Student: The target is a GFA family protein from Burkholderiaceae: MDNTVYRGSCLCGGVKLSLAAGPLAVALCHCQHCQKQSGSAFSAAMIVPAAAVEIDGTLSEFIDTSDSGQAVSRRFCGVCGSPVQTASAATDAQGITVIKAGLMDLPSMPAPQMQIYCDRAVSWMPDLPGTARFDRMPPAAESPSKE

The starting binder is: GSEEKEEKLKKFVRKNLEELKERLMELIDEGEEKGESIAEVERKFDDILQAAAQKLFDYARKHGLQKYVADVLMKVLEVRKEVVEELKERRRRN

Modelled complex:
Amino acid sequence: MDNTVYRGSCLCGGVKLSLAAGPLAVALCHCQHCQKQSGSAFSAAMIVPAAAVEIDGTLSEFIDTSDSGQAVSRRFCGVCGSPVQTASAATDAQGITVIKAGLMDLPSMPAPQMQIYCDRAVSWMPDLPGTARFDRMPPAAESPSKE
Amino acid sequence: GSEEKEEKLKKFVRKNLEELKERLMELIDEGEEKGESIAEVERKFDDILQAAAQKLFDYARKHGLQKYVADVLMKVLEVRKEVVEELKERRRRN
């Protein structure tokens, strides 16, 4: 009964999404690709198991190259432009996907645990105490295996 | 010292990941008894995984060790991957 179902939609409503539970983590990404794609000083990204996400509607796709040289699928509503989902070979291998937190309707956007690409953050960015700050990608996310 | 806090975090993470895995494995058994689909069982995993991740993040944050949040997340995801693979394998054998 107390399980939260996160529901969201793009600006025009043509893409709807739901998460069976809250995200595993929320990260703010300050890289310039995210700044440009979001039209914002940063992107707020929910890290979720791919199996937990239901997306209804049609997504358009832009294949981008990240600062690390990796192909990144940036999916959005082709009608209203709302960014919806980001995926890559790395997230696929981990069984996760990234959902843009700004799509969520209720009741509040989840607070972030970490900030990445902080070396690109705008100089006027307010302090967010308690978050883990990384100048680029966290080492664990770049090399999940340590043998 | 800081080494002492890091060791306590490692122990806390290890204990909670063991408990998490045990709980997820119980859900596999319960789902089999109830005739639940793989998708139904996986949805139950996600609530428990989310709660476990937040508990571990809160502990790290409370002790000034939030720099380890990404490592903790990866470990939670590793547990999920292992348990999902076990669920699928058991259902193939049945």

Every structure and binding outcome here is a prediction, with nothing measured.

In the first round, does lysine in place of the binder's Gln50 raise, lower or preserve binding?

Tutor: It lowers predicted binding. Lysine keeps glutamine's contact with the target's Gly22 and adds a hydrogen bond to its Tyr6, but the binder's Gln54 loses its hydrogen bond to the backbone of target Leu24. That may be a poor trade. The starting design remains the template, our best so far.

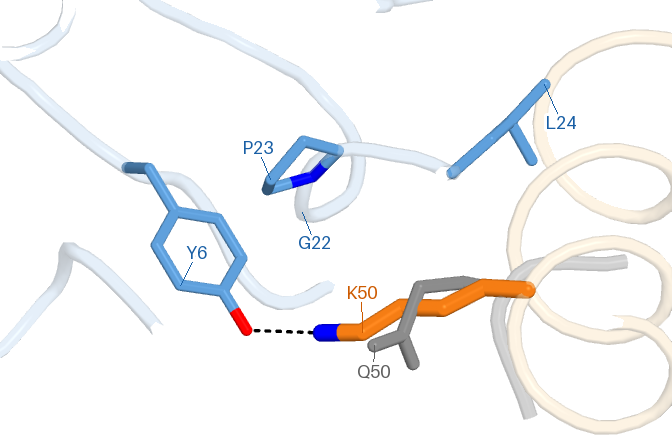
Lysine (orange) in place of Gln50 (gray), with target Tyr6, Gly22, Pro23 and Leu24 in blue. Here and below, any dashes link polar atoms that lie close in one sampled model; the text counts only contacts that most of the models share.

Student: What is expected from isoleucine in place of Gln50 together with methionine in place of Phe57?

Tutor: Probably much diminished binding. Isoleucine spreads across target Ala21 through Leu24 and Pro49, while methionine keeps phenylalanine's partners, target Ala25 and Gln113. The contacts don't explain the drop, and neither mutation can be blamed alone.

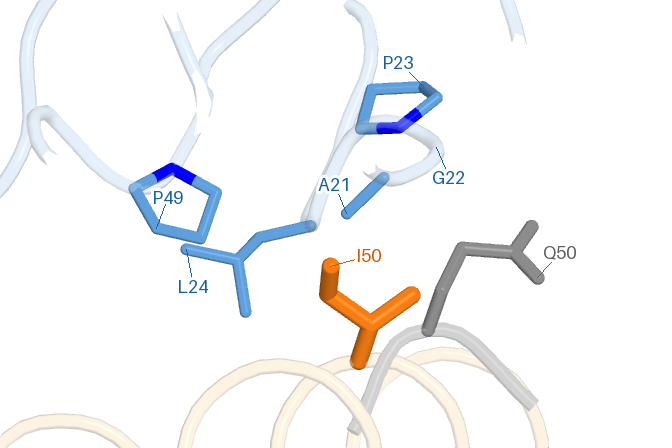
Isoleucine in place of Gln50, with target Ala21 through Leu24 and Pro49.

Student: How does tryptophan in place of Val69 look?

Tutor: Very poor; predicted binding deteriorates sharply. Valine, on the binder's third helix, rests against target Gln113 and Met114. With tryptophan the binder cannot be placed reliably, suggesting too little room for its rings.

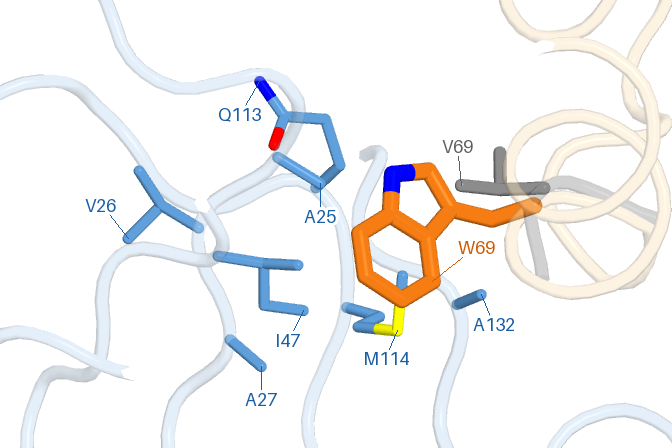
Tryptophan in place of Val69, overlaid on the template's pose near target Ala25, Gln113 and Met114.

Student: How would you categorise asparagine in place of Gln66 plus isoleucine in place of Leu73?

Tutor: Strongly affinity-reducing, by prediction. Glutamine lies along the target's Gly130 to Ala132 loop, and leucine meets its Ala25. The variant has no dependable binding position. Shorter reach or altered branching could be responsible, but the pair doesn't tell us which.

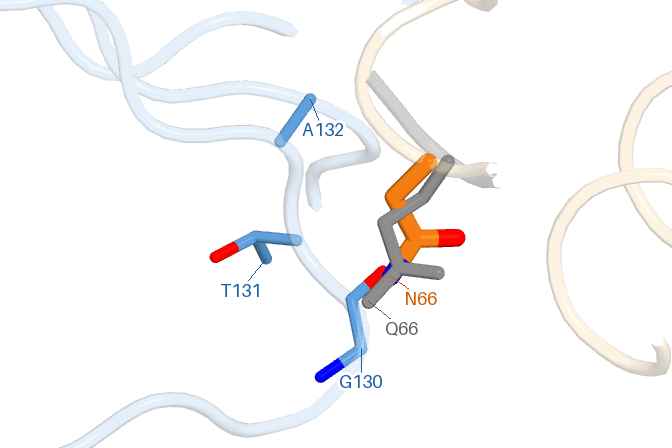
Asparagine in place of Gln66, overlaid on the template's pose beside target Gly130, Thr131 and Ala132.

Student: True or false: isoleucine in place of Leu77 costs some binding.

Tutor: False; it is predicted to gain binding. Isoleucine keeps leucine's contact with target Ile96 and adds Gln94. The binder's Leu73 also reaches target Leu24, though its Asp46 leaves target Pro49. With size and hydrophobicity unchanged, a better-fitting shape seems the likely reason. This becomes the template.

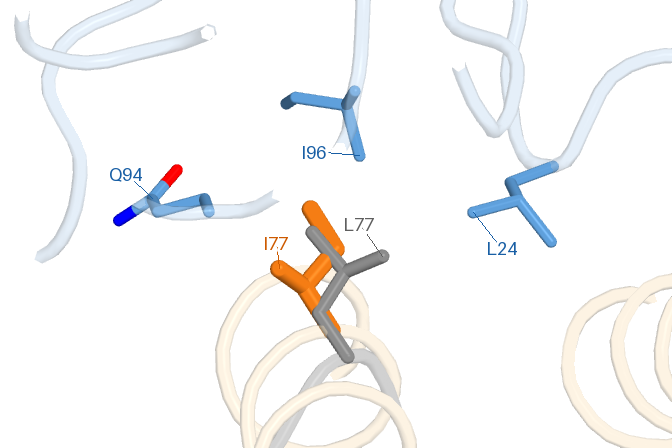
Isoleucine in place of Leu77, with target Leu24, Gln94 and Ile96.

Student: Any penalty from methionine in place of Ala70 with valine in place of Arg80?

Tutor: Yes, a large predicted penalty. Alanine nestles against target Met114, Phe134 and Pro138, and arginine reaches its Pro49. After both mutations, the binder's placement is uncertain. Methionine may crowd a tight spot, or valine may fall short.

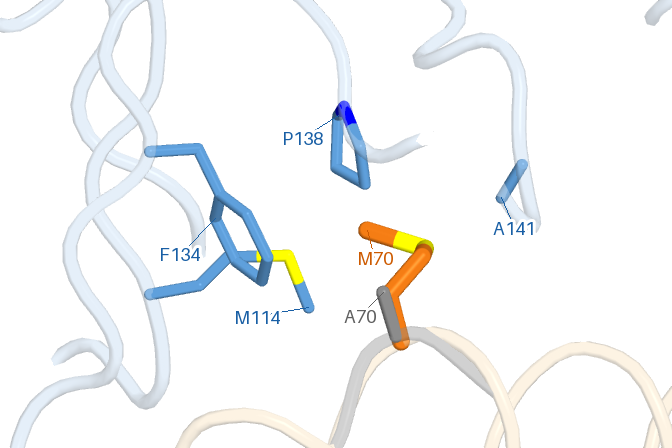
Methionine in place of Ala70, overlaid on the template's pose near target Met114, Phe134 and Pro138.

Student: Does glutamine in place of Arg61 raise, lower or preserve binding?

Tutor: It preserves it in the prediction. Both side chains touch target Gly130, so the positive charge appears dispensable. Elsewhere, binder Asp46 regains target Pro49 while binder Val69 loses target Gln113. The template keeps arginine.

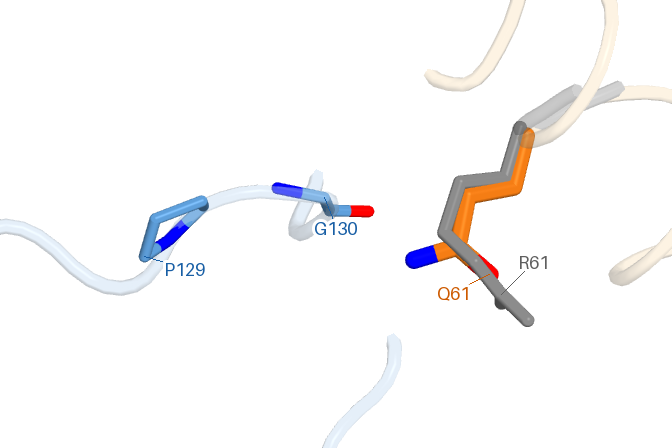
Glutamine in place of Arg61, with target Pro129 and Gly130.

Student: And the expected outcome of methionine in place of Arg61?

Tutor: Probably far weaker binding. Methionine extends the contact from target Gly130 to Thr131 and Ala132, but the binder shifts. Despite some new contacts, its Asp46, Phe57 and Val69 lose target Ala52, Ala25 and Gln113, respectively. Since glutamine is tolerated, I infer that a hydrophobic side chain here favors a poorer arrangement.

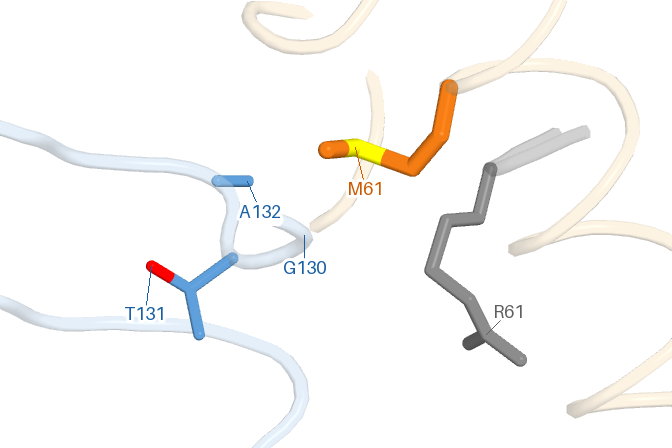
Methionine in place of Arg61, with target Gly130, Thr131 and Ala132.

Student: How does isoleucine in place of Lys67 look?

Tutor: Very poor, with predicted binding falling steeply. Lysine only grazes target Ala132 and Phe134; isoleucine makes no lasting contact, and the binder sits differently. Such faint contacts hardly explain the loss, though a branched hydrophobe may ill suit this edge position.

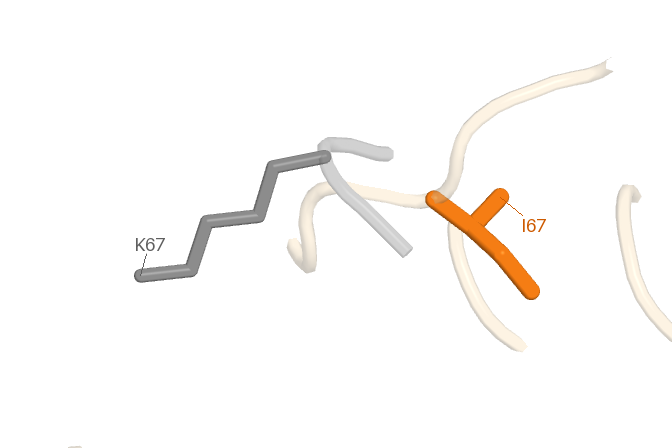
Isoleucine in place of Lys67, with the template overlaid on the new pose and no target residue close enough to draw.

Student: Categorise asparagine in place of Asp47 together with tyrosine in place of Phe57.

Tutor: Affinity-enhancing, as modelled. Aspartate only brushes the target, whereas neutral asparagine settles against its Ala21. Tyrosine retains the ring's contacts with target Ala25 and Gln113 and adds a hydrogen bond to the Leu24 backbone, plausibly through its hydroxyl. Binder Arg43 gains target Ala20, and binder Asp46 swaps target Ala52 for Pro49. Either mutation could be helping, and both enter the template.

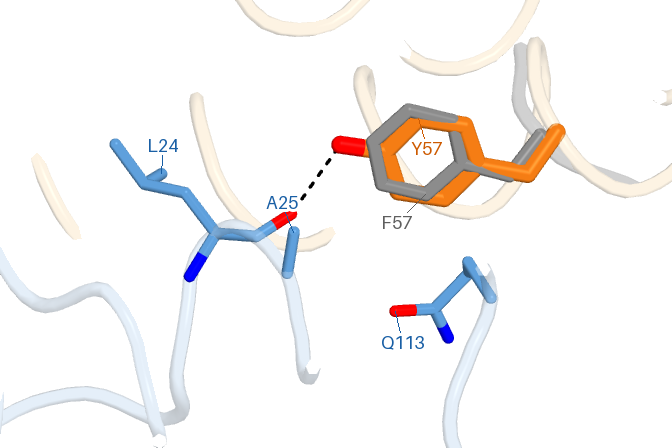
Tyrosine in place of Phe57, with target Leu24, Ala25 and Gln113.

Student: True or false: methionine in place of Lys81 costs some binding.

Tutor: False; predicted binding is retained. Lysine skims target Ala93, while methionine leans on Gln94. The firmer contact brings no evident gain, so lysine stays.

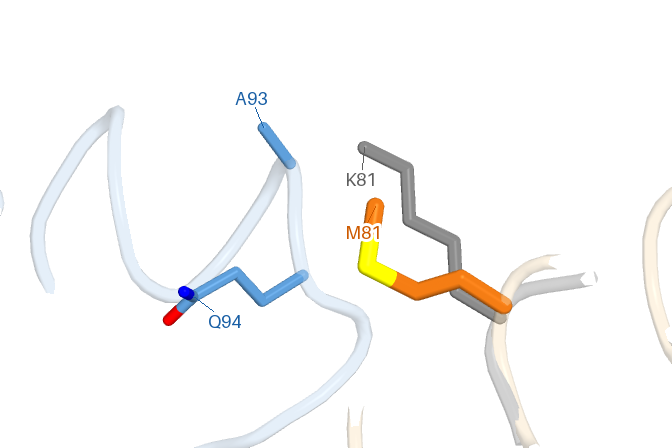
Methionine in place of Lys81, with target Ala93 and Gln94.

Student: Any penalty from lysine in place of Ala39?

Tutor: None predicted, and no bonus either. Alanine has no regular partner, while lysine hydrogen-bonds to the backbone of target Ala51. Competition with water may cancel the benefit. The template is unchanged.

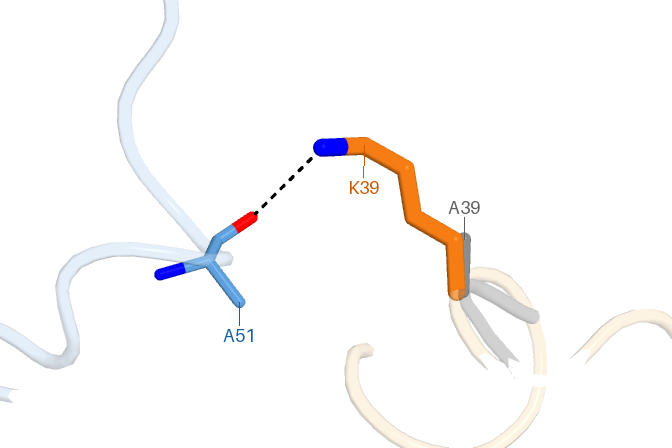
Lysine in place of Ala39, with target Ala51.

Student: Does arginine in place of Glu7 raise, lower or preserve binding?

Tutor: It is expected to preserve it. This position on the binder's first helix makes no sustained target contact with either charge. Glutamate stays.

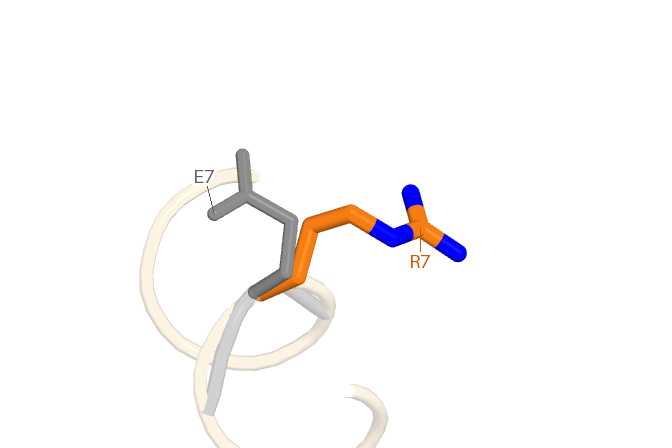
Arginine in place of Glu7, with no target residue close enough to draw.

Student: What is expected from tyrosine in place of Arg43 with asparagine in place of Arg61?

Tutor: Probably diminished binding. Tyrosine keeps arginine's contact with target Ala20 and adds Asn3, but the shorter asparagine scarcely reaches target Gly130, and binder Val69 loses target Met114. Those losses may outweigh the gain, though the mutations' effects can't be separated.

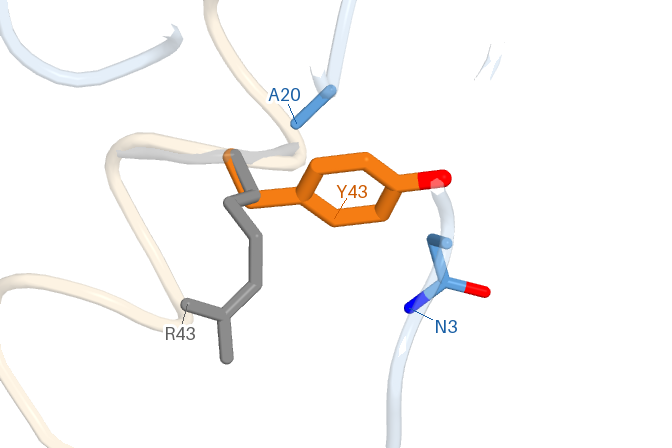
Tyrosine in place of Arg43, with target Asn3 and Ala20.

Student: How does arginine in place of Lys67 look?

Tutor: Unremarkable, with predicted binding about unchanged. Like lysine, it just brushes target Ala132 and Phe134. Alongside the isoleucine result, this suggests that a long, charged side chain suits the position. Lysine stays.

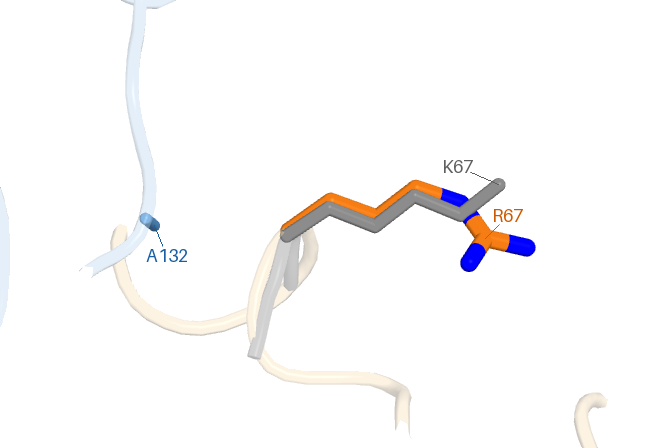
Arginine in place of Lys67, with target Ala132.

Student: Categorise glycine in place of Ala53.

Tutor: Affinity-reducing, by prediction. Alanine's light touch on target Leu24 disappears, and binder Val69 loses target Met114. Glycine may also loosen the binder's second helix, so this mutation is left out.

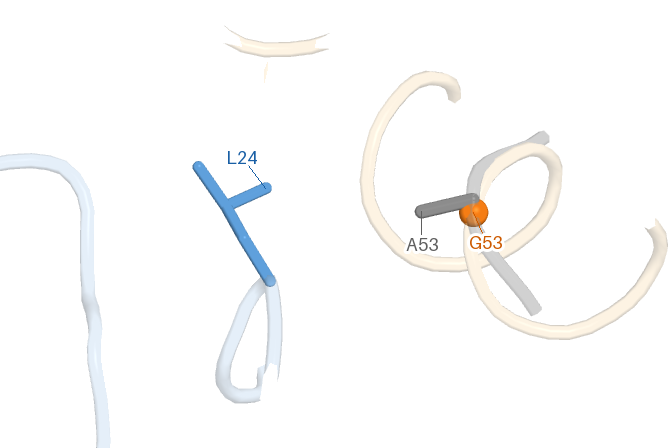
Glycine in place of Ala53, with target Leu24.

Student: Which design comes out best overall?

Tutor: The template carrying Asn47, Tyr57 and Ile77, which is predicted to bind far better than the start, with a confidently modelled interface: GSEEKEEKLKKFVRKNLEELKERLMELIDEGEEKGESIAEVERKFDNILQAAAQKLYDYARKHGLQKYVADVLMKVIEVRKEVVEELKERRRRN

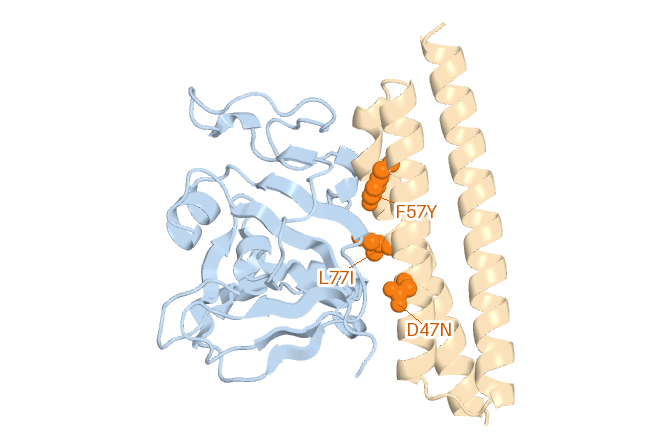
The final complex, with the target pale blue, the binder pale orange and the side chains that differ from the start as orange spheres.

Student: So what does this target want from a binder?

Tutor: The predictions favor a close fit from the binder's second and third helices. On the second, they favor Tyr57, packing against target Ala25 and Gln113 and hydrogen-bonding to the Leu24 backbone, paired with neutral Asn47 at target Ala21. Keep polar Gln50 by target Gly22, alanine at 53, and a long polar side chain at 61 to reach target Gly130.

On the third helix, they favor modestly sized hydrophobic residues: Val69 against target Met114, Ala70 against Phe134 and Pro138, Leu73 against Leu24 and Ala25, and Ile77 against Gln94 and Ile96. Gln66 and Arg80 are worth retaining, though each changes only alongside another mutation, and 67 suits lysine or arginine.

Avoid bulk at 69 and perhaps 70, lysine at 50, glycine at 53, and hydrophobic replacements at 61 or 67. Extra contacts at the margins, as at 39 and 81, bring no predicted gain by themselves.